The target was an antibiotic biosynthesis monooxygenase domain protein from Pirellulaceae, possibly a single domain of a larger chain. Its binding site spanned a helical surface, neighbouring loops and a stretch of strand.

Target sequence: MVTEYTLLHVHPGFQKKFESTLPVALELITNASGYISHDVQRSVDDSSQYMLIVRWKSRADSCENFRTSGRLHKIKLLLHKFYEIYPVTHFYETVALEKPEPTPGEDQPTTLAGDK

The starting design was a 77-residue minibinder with three helices: MKEEYKEIAKKFYKSFKEEVKNGGLSNRENFLLDLADFIMDILGEYSKEAKKEILKILRKFNEEELEKFLEELIELL

This is the structural model for those sequences.
């Protein structure tokens, strides 16, 4: 699983129209093979900047399959007029972090009485 | 020669200038991936093989060559 982060710089004053158009573009993403989930966030520091967050089963589902399917072309045609610059995209994966040991007395699936 | 493609190419040029300004090595590869997708739009060819061939060409450019390519692309469109 990988997470795709796309930073969008929307022309000031066009945020409402962009937000009303974006769901149409998102249907092309949500119906794509390997899609898991998405979120759209607006910067609290600059209301013209948005982060589009998409989770894929693999990087190839985005970079190879989705992007070579013609769907991204349709998204570009719908949204390019809102962008000040072409959006920057980066891919991340989840880092598996160990949890601290539980406090004594919490429920544990394995008991010490079962030691053999 | 679509006016939309010319406008998109100008936004790629602006993004290139931002990536270069910010020191851009890891952003360069992501930029080239996105640019290859756009070149597929221009050519009307949507295949993994086409993307790989386009990337081979783009990866050979140094910064000056890439900037010149983007400028010429804008003029062509």

All structures and binding outcomes were computed from models of the complex, and none was measured. Each design carried one mutation in the parent, meaning the best binder up to that point.

After the mutation of phenylalanine 38 to arginine, the binder likely bound far more loosely. Phe38, in the second helix, had only grazed the target's Lys76, and the variant could not be placed reliably. A positive charge beside that lysine, or disturbed packing within the binder, may have been responsible.

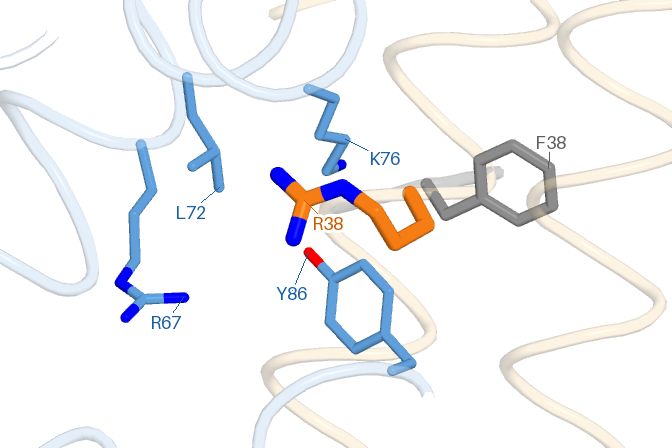
Phenylalanine 38 to arginine, overlaid on the parent's pose near Arg67, Leu72, Lys76 and Tyr86, with the old side chain gray, the new one orange and target residues blue. Here and below, any dashes link polar atoms that lie close in one sampled model; a bond that most other predictions lack is treated as absent in the text.

The predicted grip of the glutamate 4 to isoleucine variant neither tightened nor loosened. In the first helix, Glu4 had rested against the target's Leu77 and His80, while isoleucine touched only His80. The acidic group seemed dispensable here.

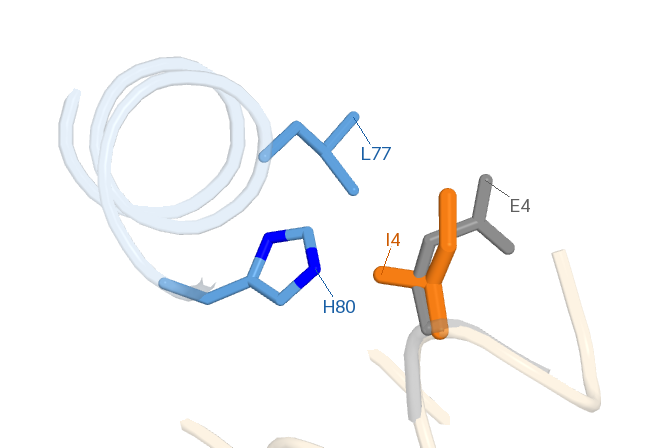
Glutamate 4 to isoleucine, with target Leu77 and His80.

The glutamate 7 to serine variant kept its predicted affinity. Glu7, also in the first helix, had hardly reached the target's His80. Serine formed a hydrogen bond to it, but such a bond may do little more than replace one to water.

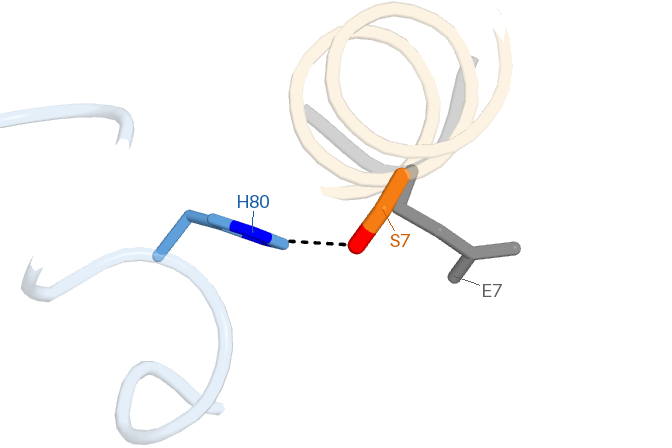
Glutamate 7 to serine, with target His80.

For binding to the target, isoleucine 8 to serine was predicted to be strongly detrimental. Ile8 had packed from the first helix against the target's His80 and Tyr86, and the variant had no dependable binding pose. A small, polar serine probably could not fill the space between those rings.

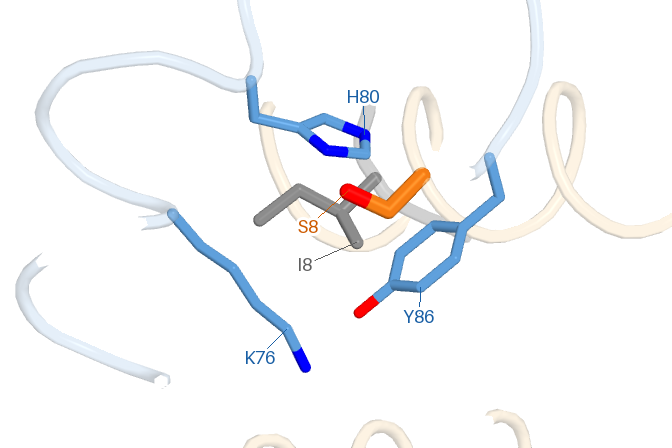
Isoleucine 8 to serine, with target Lys76, His80 and Tyr86.

With serine 15 changed to aspartate, the binder likely bound much more weakly. Ser15, further along the first helix, had lain against the target's Tyr86 and hydrogen-bonded to its backbone. The variant's placement was uncertain, but aspartate is larger and normally cannot donate a hydrogen bond, so it plausibly fitted this close contact poorly.

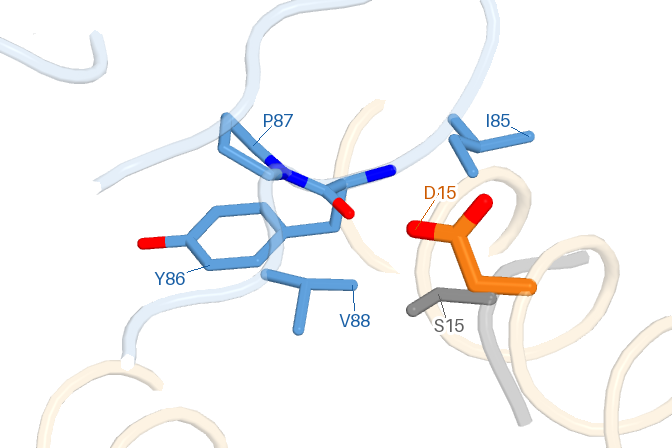
Serine 15 to aspartate, overlaid on the parent's pose near target Ile85, Tyr86, Pro87 and Val88.

The modelled grip of the asparagine 27 to serine variant tightened. Asn27, in the second helix, had hydrogen-bonded to the target's His90, whereas serine merely brushed Val88. The binder's Asp34 meanwhile gave up packing on target Tyr86 and bonded to the backbone of Thr89. The shorter side chain may have let the helix settle against the strand, although the contacts gave no clear explanation. This design became the parent.

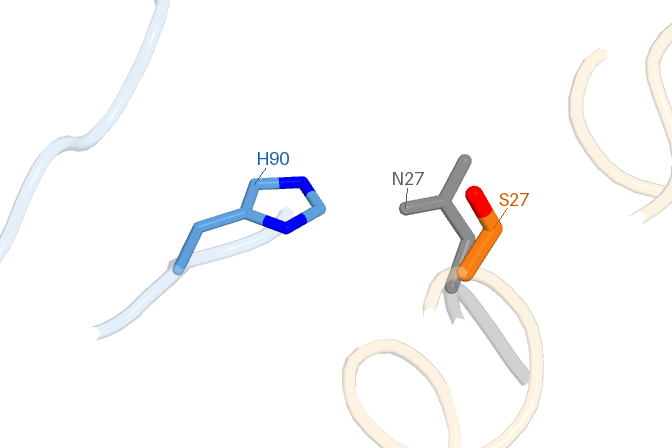
Asparagine 27 to serine, with target His90.

The aspartate 41 to asparagine variant lost much of its predicted affinity. Asp41, in the second helix, had packed against the target's His73 and formed a salt bridge with Lys76. Asparagine kept the packing and added a hydrogen bond to His73, but the salt bridge was gone. Since the two side chains are similar in shape, the charge probably mattered.

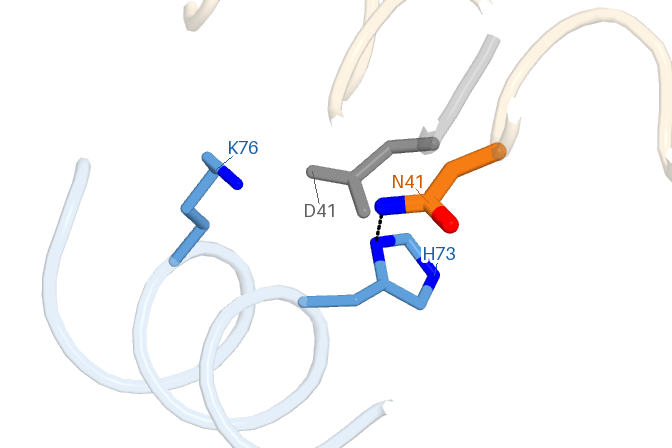
Aspartate 41 to asparagine, with target His73 and Lys76.

In the models, lysine 51 to tyrosine was beneficial for binding. Lys51, in the third helix, had hydrogen-bonded to the backbone of the target's Cys63. Tyrosine preserved that bond and also packed against Cys63, Arg67 and Thr68. The ring's broader surface apparently outweighed losses elsewhere, including the salt bridge from binder Asp37 to target Arg67. The mutation was carried forward alongside Ser27.

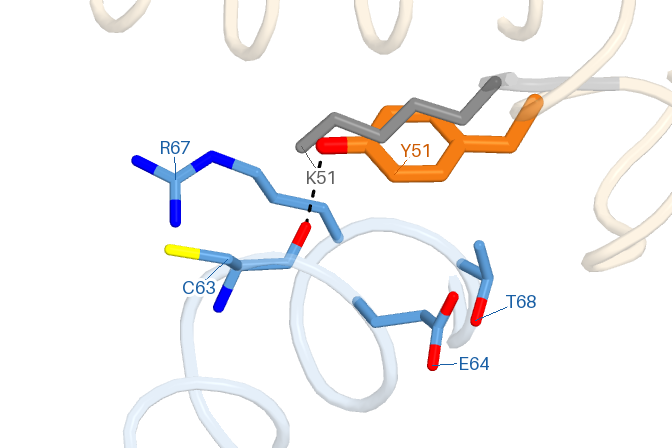
Lysine 51 to tyrosine, with target Cys63, Glu64, Arg67 and Thr68.

After lysine 48 was changed to arginine, the binder likely bound as before. Both residues hydrogen-bonded from the third helix to the target's Asn65, and arginine traded packing on Thr68 for a salt bridge with Glu64. Either long, basic side chain seemed to serve, and the parent stayed unchanged.

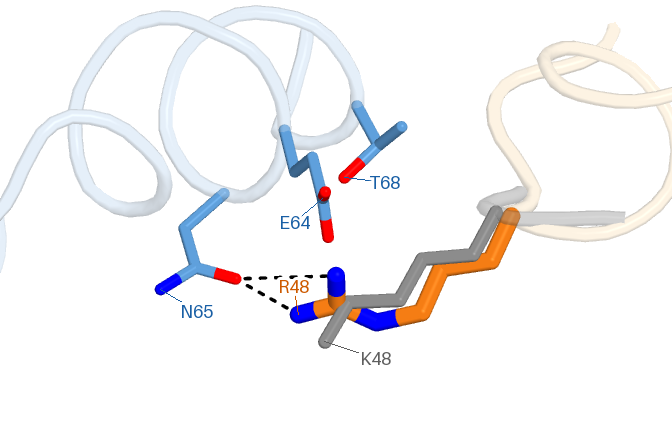
Lysine 48 to arginine, with target Glu64, Asn65 and Thr68.

The computed grip of the methionine 40 to glutamate variant loosened sharply. Met40, in the second helix, had packed against the target's Thr68, and no trustworthy pose emerged for the variant. Replacing a greasy side chain with a charged one probably made this contact costly to shield from water.

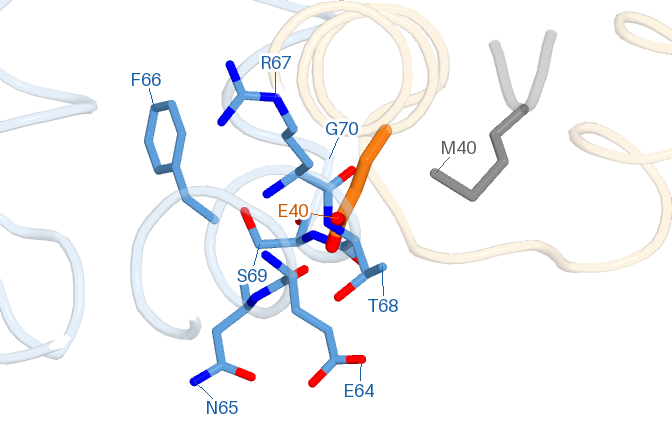
Methionine 40 to glutamate, overlaid on the parent's pose near the target stretch from Glu64 to Gly70, including Thr68.

The aspartate 37 to asparagine variant gained predicted affinity. In the parent's second helix, Asp37 had packed against the target's Arg67 and Leu72 and formed a salt bridge with Lys76. Asparagine stayed against Leu72 and hydrogen-bonded to both Lys76 and the backbone of Arg67. An amide can donate as well as accept hydrogen bonds, which may have suited this spot better than a charge. This design became the new parent.

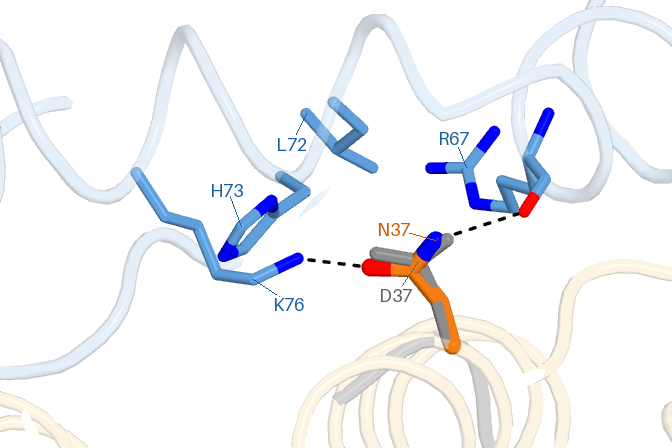
Aspartate 37 to asparagine, with target Arg67, Leu72, His73 and Lys76.

For binding, isoleucine 8 to asparagine was computed to be highly detrimental. Ile8 now lay against the target's Lys76 and His80, but asparagine touched Tyr86 instead, and the binder's Glu4 lost its packing on Leu77 and His80. Taken with the serine result, this suggested a need for nonpolar bulk at position 8.

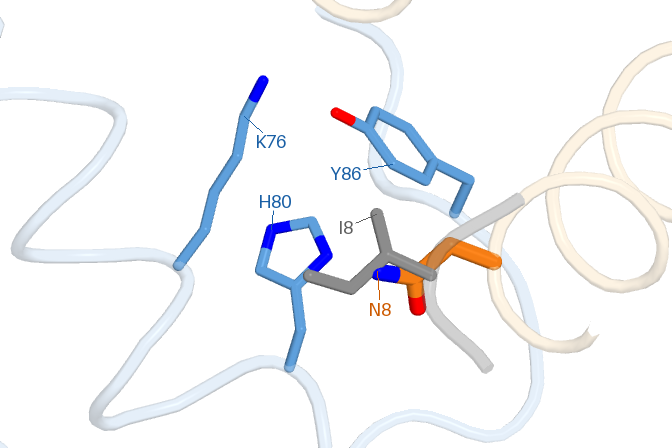
Isoleucine 8 to asparagine, with target Lys76, His80 and Tyr86.

Once methionine 1 was replaced by tyrosine, the binder likely bound about as well as the parent. Met1 had touched the target's Leu77, and tyrosine reached His73 as well. Extra packing at a presumably mobile chain end seemed to be worth little.

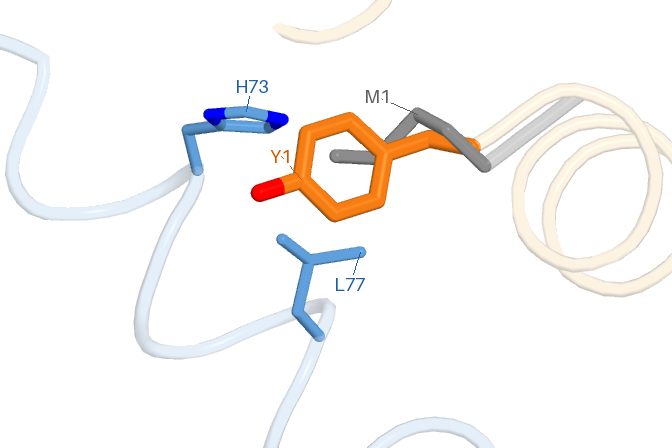
Methionine 1 to tyrosine, with target His73 and Leu77.

The predicted hold of the glutamate 19 to aspartate variant was essentially unchanged. Glu19, in the first helix, had rested on the target's Ile85 and Val88, and the shorter aspartate reached only Val88. The lost contact was probably peripheral.

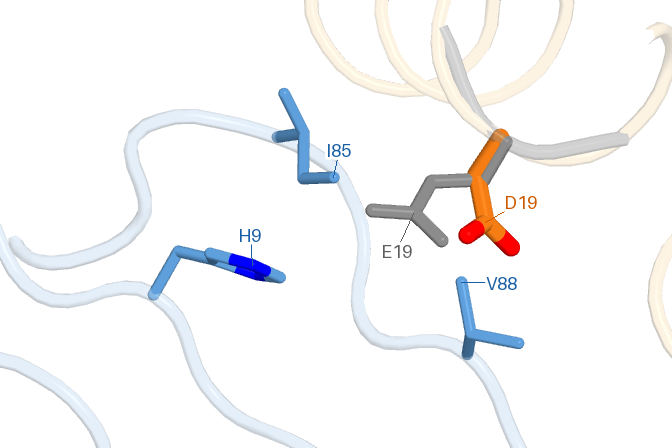
Glutamate 19 to aspartate, with target His9, Ile85 and Val88.

The lysine 52 to histidine variant retained its modelled affinity. Lys52, in the third helix, had formed a salt bridge with the target's Glu64. Histidine replaced it with a hydrogen bond and packing on the same residue, apparently an even exchange.

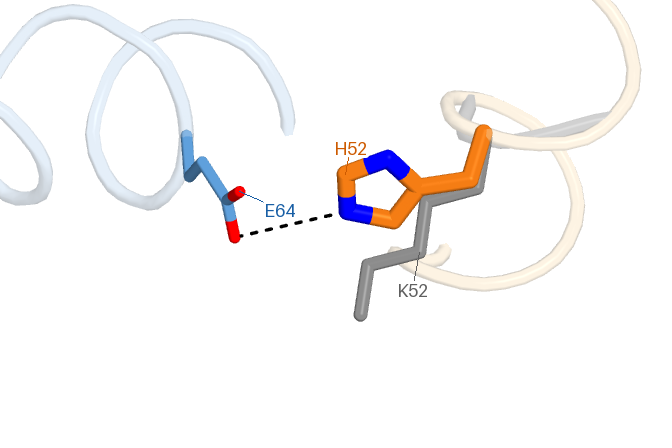
Lysine 52 to histidine, with target Glu64.

Changing phenylalanine 12 to alanine was predicted to be very harmful to binding. Alanine still touched the target's Tyr86, as Phe12 had, but the neighbouring binder residue Lys11 lost its packing on Tyr83 and Ile85 and its backbone hydrogen bond with Tyr86. The large ring may have held the first helix in position against this target loop.

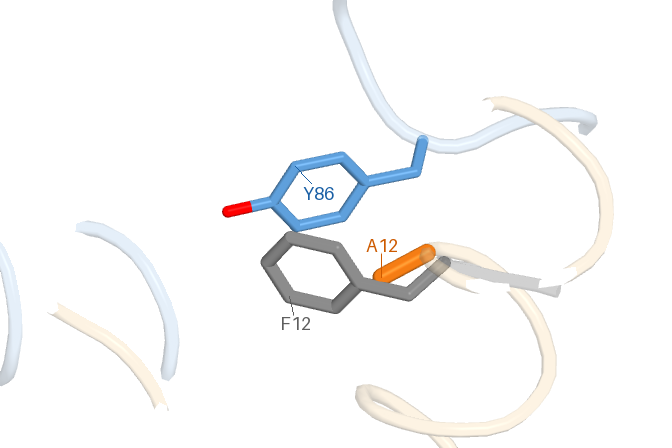
Phenylalanine 12 to alanine, with target Tyr86.

After the mutation of tyrosine 46 to leucine, the binder likely bound much as before. From the loop between the second and third helices, Tyr46 had packed against the target's Gly70 and His73 and hydrogen-bonded to the latter. Leucine only skimmed Thr68, Ser69 and Gly70. New packing elsewhere, such as binder Tyr5 on His73, may have compensated.

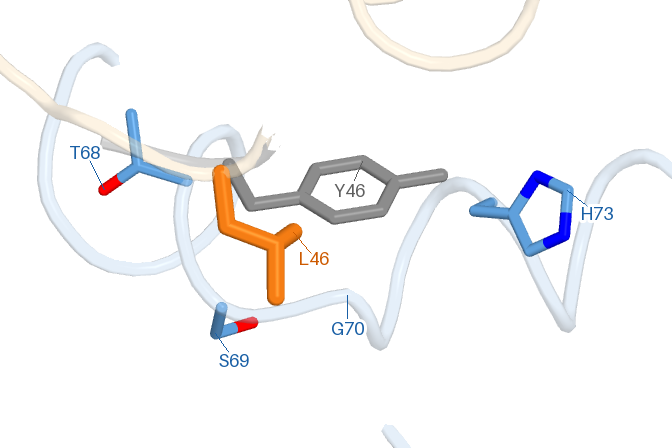
Tyrosine 46 to leucine, with target Thr68, Ser69, Gly70 and His73.

The expected grip of the serine 27 to lysine variant was neither tighter nor looser. Ser27 had by then acquired a hydrogen bond to the target's His90, and lysine packed against that residue instead. The bond therefore seemed optional, and the tolerance of a long lysine showed that small size alone could not explain serine's earlier advantage over asparagine.

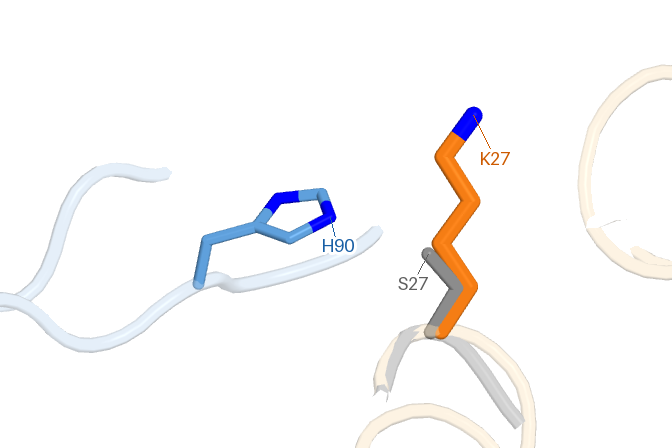
Serine 27 to lysine, with target His90.

The lysine 11 to tyrosine variant suffered a large loss of predicted affinity. Lys11, in the first helix, had hydrogen-bonded to the target backbone at His80, Tyr83 and Tyr86 and packed against Tyr83, Ile85 and Tyr86. Tyrosine kept all of this and added packing on His80 and Glu84, so its contacts did not explain the loss. A positive charge may be preferred among these backbone carbonyls.

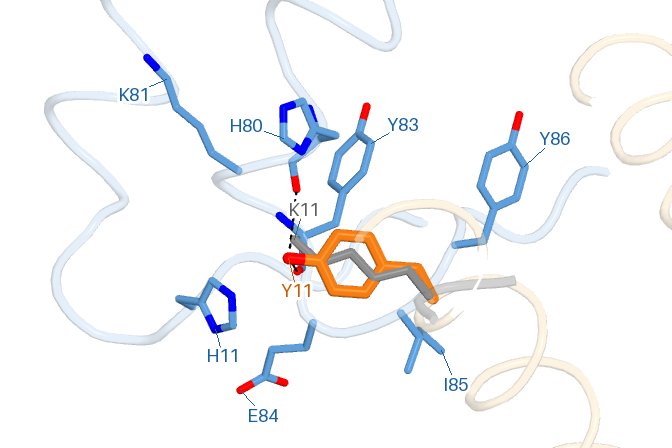
Lysine 11 to tyrosine, with target residues including His80, Tyr83, Glu84, Ile85 and Tyr86.

The best design combined asparagine 27 to serine, lysine 51 to tyrosine and aspartate 37 to asparagine. It had a confidently modelled interface and was predicted to bind far better than the starting design.

Final sequence: MKEEYKEIAKKFYKSFKEEVKNGGLSSRENFLLDLANFIMDILGEYSKEAYKEILKILRKFNEEELEKFLEELIELL

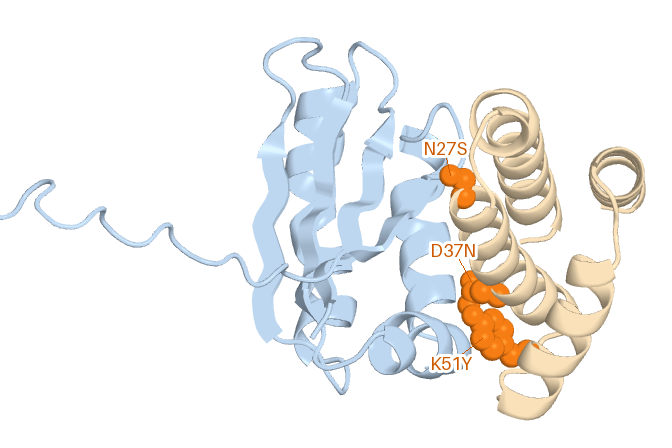
The whole final complex, with the target pale blue, the binder pale orange and side chains that differ from the start as orange spheres.

Overall, the predictions favored a binder whose first helix fitted closely against the target from His80 to Tyr86. That called for nonpolar bulk at binder position 8, a large ring at 12, lysine at 11 and a small, uncharged hydrogen-bond donor at 15. In the second helix, they favored phenylalanine at 38, methionine at 40 against target Thr68, an acid at 41 paired with Lys76 and a neutral amide at 37 between Arg67 and Lys76. Tyrosine at 51 suited the target patch around Cys63, and serine or lysine served at 27.

Binder positions 1, 4, 7, 19, 46, 48 and 52 tolerated the substitutions tried. The models argued against polar residues at 8, alanine at 12, tyrosine at 11, new charges at 15, 38 or 40, and removal of the charge at 41. They also gave no general rule for swapping an acid for an amide, which helped predicted binding at 37 and greatly hurt it at 41, only one helical turn away.